# Nanobody variants against a DsrE family protein

The target is a DsrE family protein from the FCB group.

Target sequence: MNQDNKLAIVWTSADKEVAEKMVFMYAYNAAKFEWWDEINFIIWGPSSKLLSEDTDLQDYIKKMKEVGINIYACKACADMYKVSDKLSEIGIEVKYMGKPLTQYLQEDNKVITF

Starting nanobody, numbered sequentially along the chain: QGQLVESGGGLVQPGGSLRLSCADAGSSLSIYLVGWYRQAPGKERELVARILSEGRTVYADFVKGRFTISRDNAKSTLYLQMNSLKPEDTAMYYCAKRVRRGPLDIITYWGQGTRVTVSA

Co-folded model of the target and the binder:
């Protein structure tokens, strides 16, 4: 029997080392090697500000999109940091993520937060 | 296990369209993770699009809304509608079906491929 394996990653940390050395690295390789059928990557927290200011991480996000990761930023959070326009300009879909995250948690996604 | 057979490739001018088909004579595609991949000369094979068993689709970013993957379960056929083709889309296109037998235990069955060439 074949069942879809779906992962939701909630990236909250404002630590660039955590982003580069764990979170982005795992997401990118897991998508590239197709360990998951779908990866949803959610930027929610101080990570929104860090991403808006760091071009290395922005370039990494572009590579993650190229391998098929769905990338979202929480609009409510991004508005609080005043970075919604910037995140949209770099190609990140900014939308309200409360219901999507709740749906991931109530359905078949495995959910992990960093 | 069925045999996957791709068709619909060919030579087309930039801006043109092609519809790729992939038939599976041996099984229904509805119970598998199915998708299209491509490989240009000198490059690694890369994902183009896939359909999850529940029907949700995943597209590589380079598709940018130009390609549409679909499935006709009655005909056991997977499709890729390719619009607004560019020279960089030139590649061998493969369909694949994947069977997950357990954690990290994935078997992929590949077709032989169909060539798409986009040039003036």
């Amino acid at each position: 029997m074949n069942q879809d394996n779906k992962l939701a990653i909630v990236w909250t940390s404002a630590d660039k080392e955590v982003a580069e050395k764990m979170v982005f690295m795992y997401a990118y390789n897991a998508a590239k090697f197709e360990w998951w059928d779908e990866i949803n990557f959610i930027i929610w927290g101080p990570s929104s500000k860090l991403l808006s200011e760091d071009t290395d991480l922005q370039d990494y996000i572009k590579k993650m999109k190229e391998v098929g990761i769905n990338i979202y930023a929480c609009k409510a959070c991004a508005d609080m940091y005043k970075v919604s326009d910037k995140l949209s300009e770099i190609g990140i879909e900014v939308k309200y993520m409360g219901k999507p995250l709740t749906q991931y948690l109530q359905e078949d996604n495995k959910v992990i937060t960093f | 296990q069925g045999q996957l057979v791709e068709s619909g490739g060919g030579l087309v001018q930039p801006g043109g369209s092609l519809r790729l088909s992939c038939a599976d004579a041996g099984s229904s595609l509805s119970i598998y993770l199915v998708g299209w991949y491509r490989q240009a000369p000198g490059k690694e094979r890369e994902l183009v699009a896939r359909i999850l068993s529940e029907g949700r689709t995943v597209y590589a970013d380079f598709v940018k809304g130009r390609f549409t993957i679909s499935r006709d379960n009655a005909k056991s056929t997977l499709y890729l509608q390719m619009n607004s083709l560019k020279p960089e889309d030139t590649a061998m296109y493969y369909c694949a079906k994947r069977v997950r037998r357990g954690p990290l235990d994935i078997i992929t069955y590949w077709g032989q491929g169909t060539r798409v060439t986009v040039s003036a």

All structures and binding effects here are computed rather than measured, with each verdict reflecting how a structure prediction model rates the interface.

## 1. R50V

With R50V, predicted affinity decreases sharply from the starting baseline. In CDR2, Arg50 forms a salt bridge with target Glu34 and a hydrogen bond to the backbone of target Asp37. The valine variant cannot be placed reliably, probably because a short, nonpolar side chain offers this acidic patch neither charge nor a hydrogen bond donor.

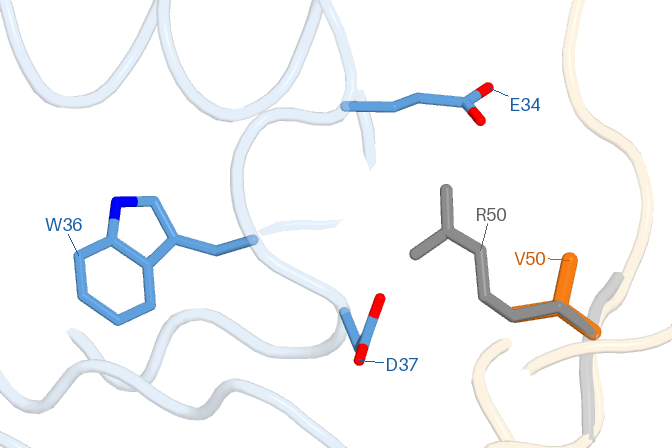
R50V overlaid on the baseline pose, with the old side chain gray, the new one orange, and target Glu34, Trp36 and Asp37 blue. Throughout, dashed lines are the polar contacts of just the one model drawn; a bond that most other predictions lack is treated as absent in the text.

## 2. V58I

The V58I variant is predicted to bind better and becomes the baseline. Val58 in CDR2 only grazes target Asp37 and Gly68, whereas isoleucine packs against target Glu38 and Gly68. The extra carbon plausibly fills a small gap.

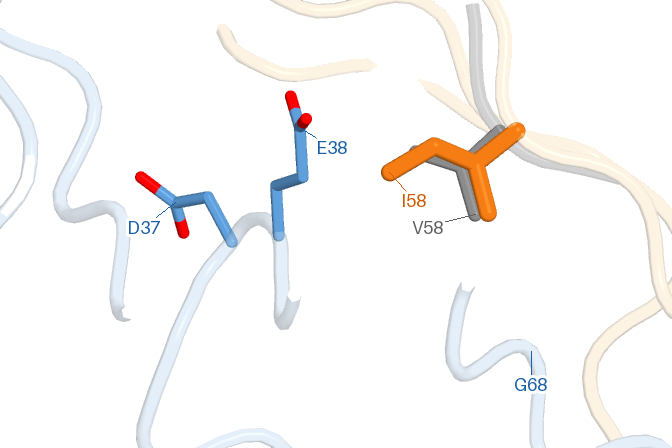
V58I beside target Asp37, Glu38 and Gly68.

## 3. L104W

L104W lowers predicted affinity, so leucine stays. Both side chains at this CDR3 position rest against target Trp35, and the contacts do not explain the difference. The larger ring may simply fit less comfortably.

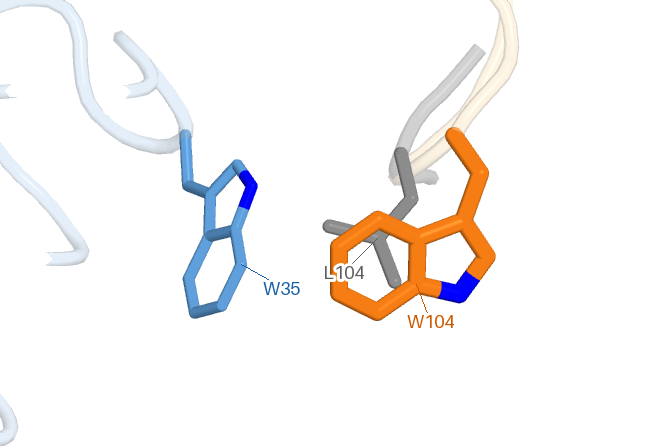
L104W beside target Trp35.

## 4. I31S

Predicted affinity is essentially unchanged by I31S, which is not kept. Ile31 in CDR1 only brushes target Asn2, while Ser31 makes a backbone hydrogen bond to it. Binder Asp61 also gains a salt bridge with target Lys65, so added contacts do not always bring a predicted benefit.

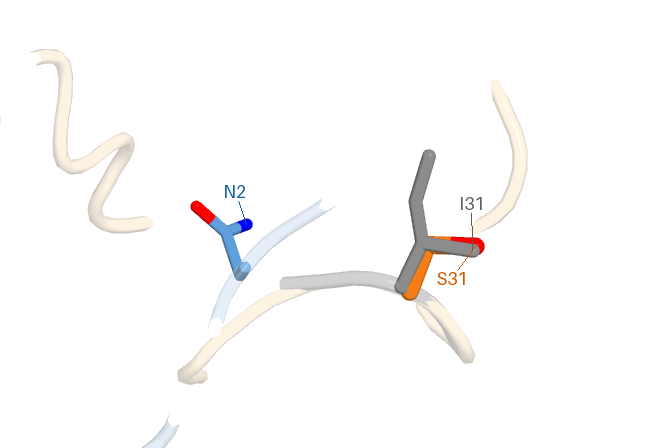
I31S beside target Asn2.

## 5. E54N

The E54N variant is predicted to bind far worse. Glu54 in CDR2 sits near the like charges of target Asp4 and Asp108, but it also forms a salt bridge with target Lys6. Asparagine hardly reaches Asp4 or Lys6. The bridge is apparently worth more than any relief from repulsion.

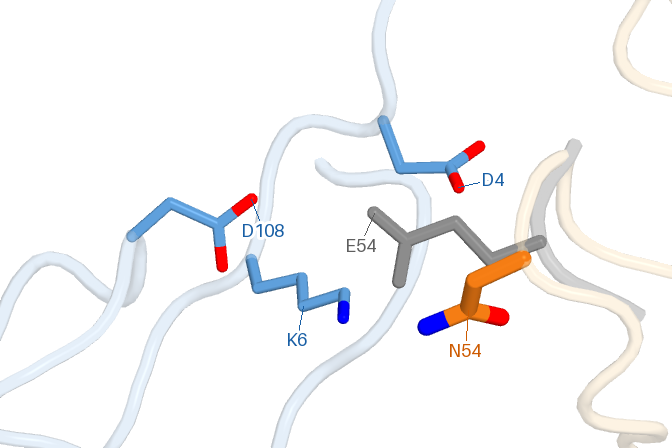
E54N among target Asp4, Lys6 and Asp108.

## 6. R98H

R98H brings a large decrease in predicted affinity. Arg98 in CDR3 holds target Glu34 through packing, a salt bridge and a hydrogen bond to its backbone. With histidine, no dependable binding arrangement emerges. Being shorter and mostly neutral, it likely cannot replace those interactions.

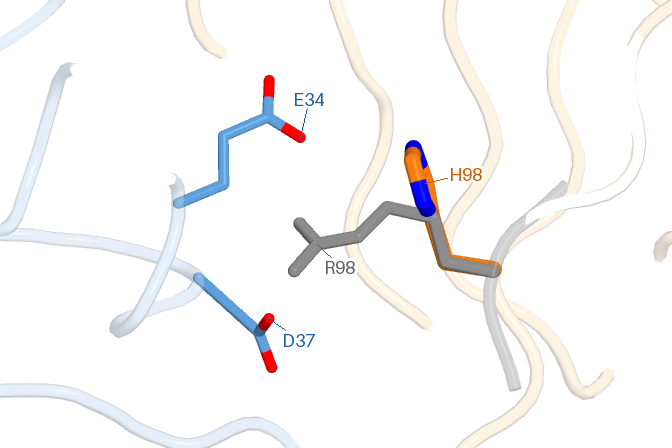
R98H overlaid on the baseline pose, near target Glu34 and Asp37.

## 7. R50F and R98H

Together, R50F and R98H are predicted to make binding far worse. Both binder arginines that pair with target Glu34 are gone, and the nanobody's placement becomes uncertain. Since R98H is already very damaging alone, the effect of phenylalanine cannot be separated out.

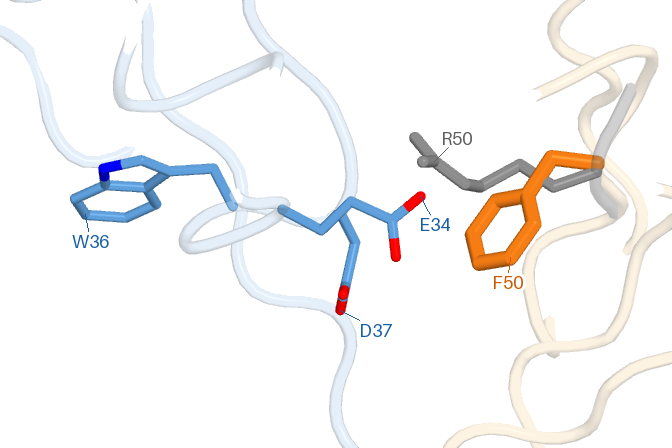
R50F overlaid on the baseline pose, near target Glu34, Trp36 and Asp37.

## 8. I31G and R56K

Predicted affinity increases with I31G and R56K, and both enter the baseline. Lys56 in CDR2 keeps arginine's packing and salt bridge with target Glu38. Gly31 stays peripheral, lightly touching target Met1 as well as Asn2. Elsewhere, binder Asp61 gains a salt bridge with target Lys65, and binder Arg100 packs against target Asn2. Neither change is tested alone, so the gain belongs to the pair.

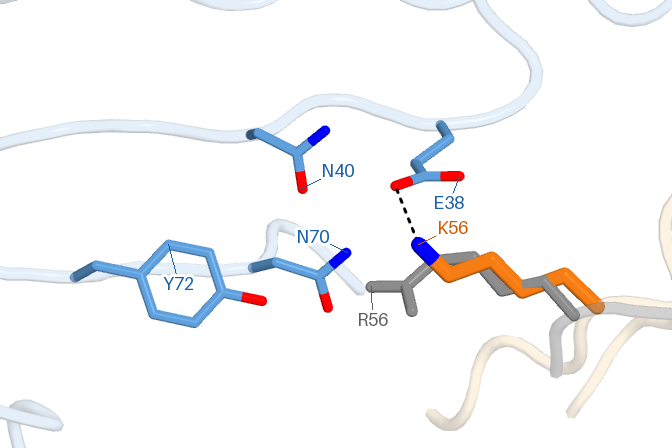
R56K with target Glu38, Asn40, Asn70 and Tyr72.

## 9. R50K

The R50K variant is predicted to bind better and takes over as the baseline. Lysine keeps the hydrogen bond to the backbone of target Asp37 but gives up the salt bridge with target Glu34. Binder Arg100 also loses its contacts with target Asn2.

These losses do not explain the gain. Read alongside R50V, the result suggests that a long, positive hydrogen bond donor matters more here than that particular bridge.

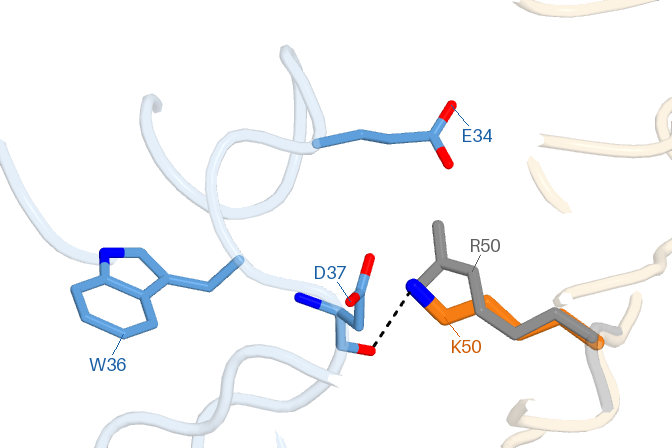
R50K near target Glu34, Trp36 and Asp37.

## 10. R98N and G102P

Combining R98N with G102P sharply decreases predicted affinity. Binder Asn98 makes a hydrogen bond to target Glu34, but lacks arginine's packing and its salt bridges with target Glu34 and Asp37. Position 102, also in CDR3, has no lasting target contact as either residue. Losing the arginine is the likelier cause given R98H, although proline could also distort the loop.

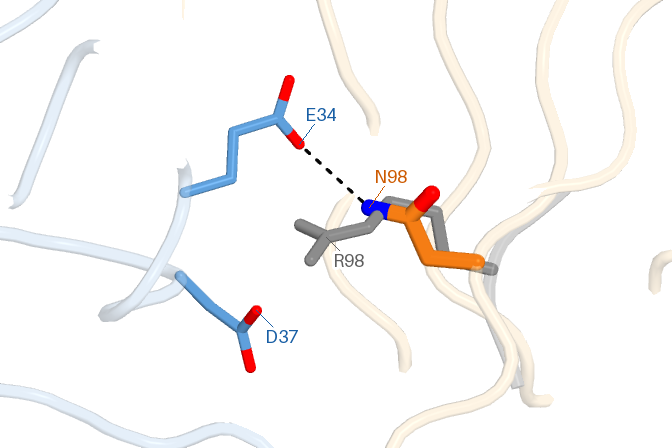
R98N beside target Glu34 and Asp37.

## 11. Y32R and K56D

A variant carrying Y32R and K56D is predicted to bind far worse. Tyr32 in CDR1 has no consistent target contact, whereas binder Lys56 pairs with target Glu38. The altered complex is too uncertain to read contacts from. Repulsion between the new aspartate and Glu38 is plausible, but Y32R may contribute.

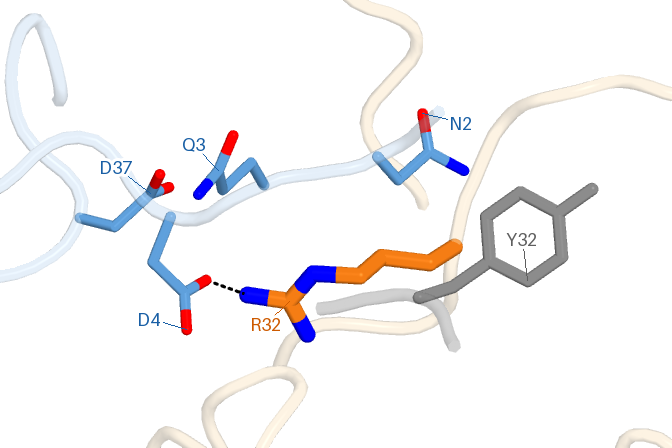
Y32R with target Asn2, Gln3, Asp4 and Asp37.

## 12. I58E

Predicted affinity falls steeply with I58E. Isoleucine's packing against target Glu38 and Gly68 gives way to a negative charge close to Glu38. Binder Lys56 also stops packing against Glu38, and binder Asp61 loses its packing and backbone hydrogen bond with target Lys65. Charge repulsion seems to unsettle the neighboring contacts too.

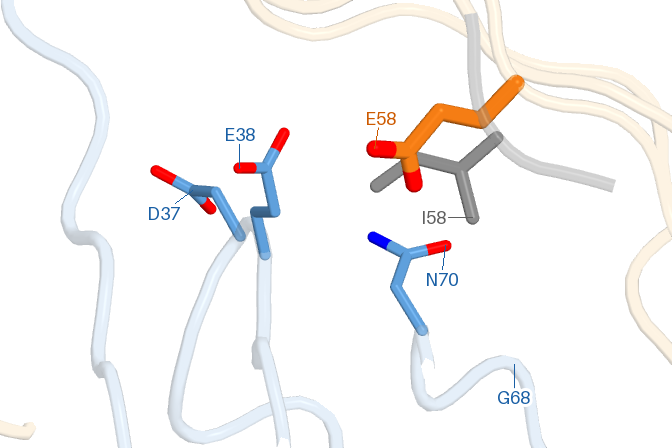
I58E among target Asp37, Glu38, Gly68 and Asn70.

## 13. L52R

L52R greatly decreases predicted affinity. Leu52 in CDR2 lies against target Asp4, Asp37 and Glu38. Arginine might seem a natural partner for these acids, yet the variant finds no convincing position on the target. Leucine's compact shape probably matters more here than complementary charge.

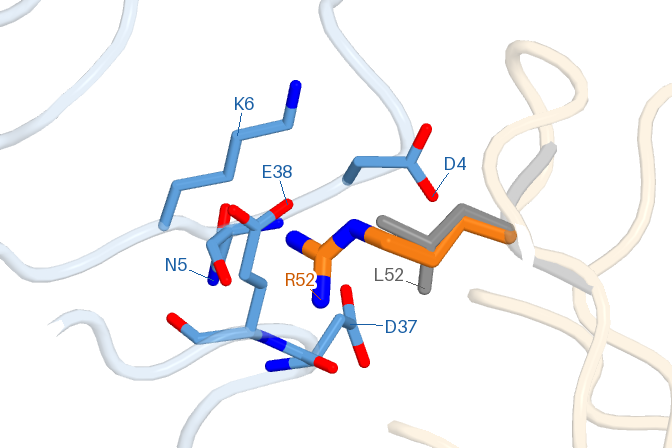
L52R overlaid on the baseline pose, among target Asp4, Asn5, Lys6, Asp37 and Glu38.

## 14. K56E

With K56E, the nanobody is predicted to bind far worse. The change removes the lysine that packs and pairs with target Glu38, leaving no reliably modelled complex. Setting one acid against another is the likely problem, which supports the same reading of K56D.

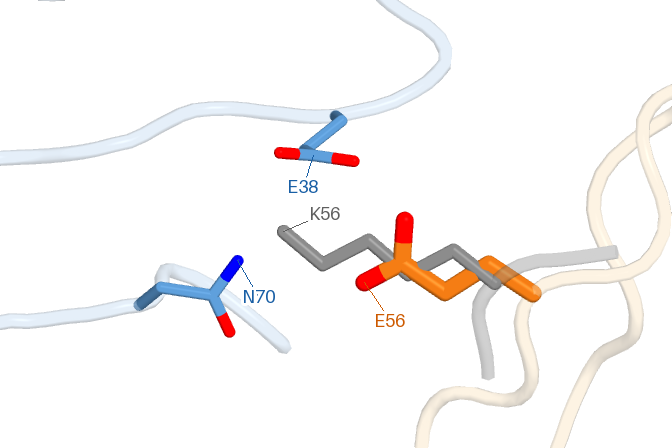
K56E near target Glu38 and Asn70.

## 15. S53G and G102T

Predicted affinity decreases when S53G and G102T are combined. In CDR2, Gly53 keeps the backbone hydrogen bond to target Asp4 but loses the one from serine's hydroxyl. Binder Thr102, like the glycine it replaces, makes no stable target contact. Binder Asp61 also loses its backbone hydrogen bond with target Lys65. This variant alone cannot show which change is responsible.

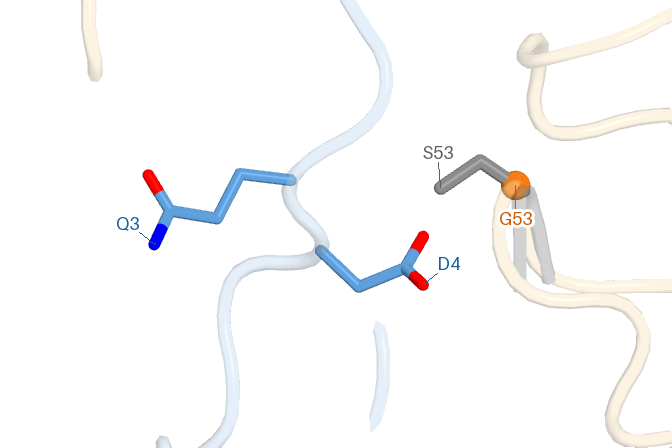
S53G beside target Gln3 and Asp4.

## 16. L52K and S53N

The variant with L52K and S53N is predicted to bind far worse. It replaces both the leucine lying against target Asp4, Asp37 and Glu38 and the serine bonded to Asp4, and no trustworthy placement results. The resemblance to L52R suggests that long, positive side chains fit poorly at position 52, though asparagine may add to the loss.

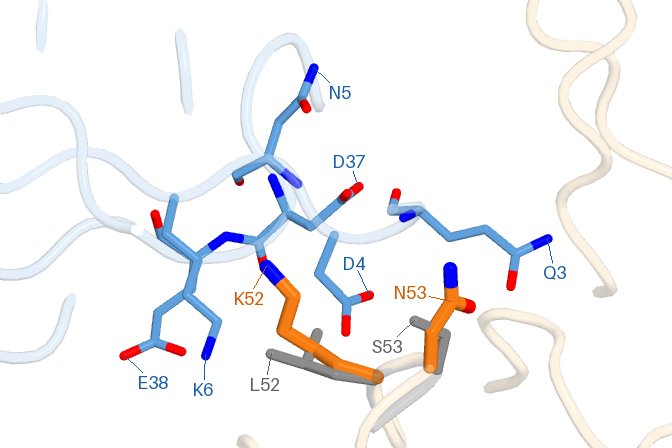
L52K and S53N overlaid on the baseline pose, near target Gln3, Asp4, Asn5, Lys6, Asp37 and Glu38.

## 17. S53G

On its own, S53G leaves predicted affinity about level, and the baseline keeps serine. The backbone hydrogen bond to target Asp4 survives, while the lost hydroxyl bond appears dispensable. This points to G102T, alone or in combination with S53G, as the source of the decrease in variant 15, perhaps through reduced loop flexibility.

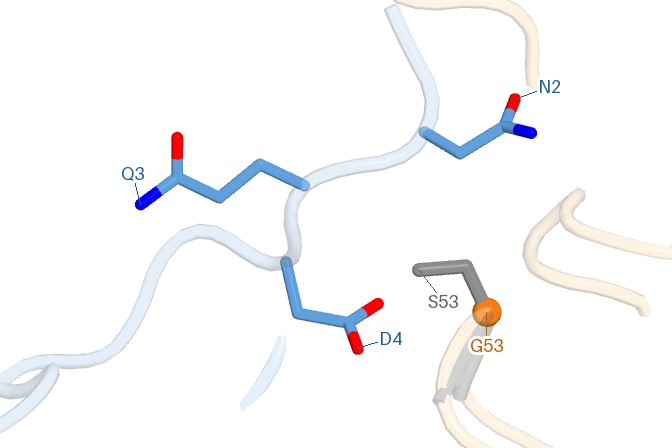
S53G with target Asn2, Gln3 and Asp4.

## What this target wants from a binder

The best design is variant 9, which carries I31G, R50K, R56K and V58I. It is predicted to bind far better than the starting nanobody, with moderate confidence in the modelled interface.

Its sequence: QGQLVESGGGLVQPGGSLRLSCADAGSSLSGYLVGWYRQAPGKERELVAKILSEGKTIYADFVKGRFTISRDNAKSTLYLQMNSLKPEDTAMYYCAKRVRRGPLDIITYWGQGTRVTVSA

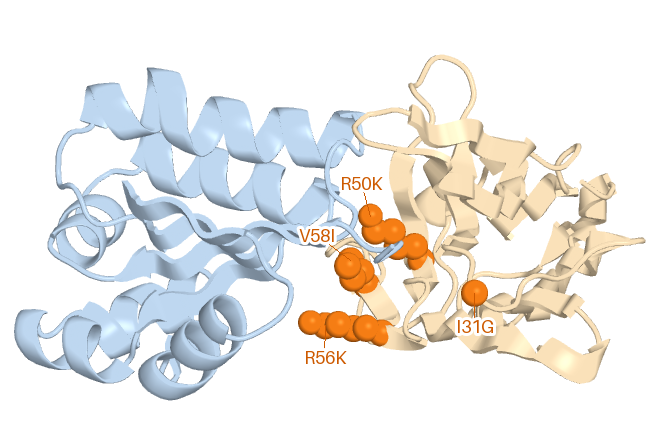
The whole final complex, with the target pale blue, the binder pale orange and the side chains that differ from the start as orange spheres.

The predictions favor well-placed positive side chains around the target's acidic Glu34, Asp37 and Glu38. On the binder, Arg98 bridges the first two, Lys50 reaches the Asp37 backbone, and Lys56 pairs with Glu38. Binder Glu54 supplies the opposite charge for target Lys6, despite the acids nearby.

For packing, the predictions favor medium-sized aliphatic residues: binder Leu52 against the acidic cluster, Ile58 against target Glu38 and Gly68, and Leu104 against target Trp35. Binder positions 31 and 53 tolerate small residues. Binder Leu33, Tyr37, Glu44, Asp61 and Arg100 also contact the target, but their preferences are untested.

The changes to avoid, according to these predictions, are acids at binder positions 56 and 58, long positive residues at 52, valine at 50, tryptophan at 104, and shorter, neutral replacements for Glu54 or Arg98. Gly102 is safest left alone, although it is only changed alongside other residues.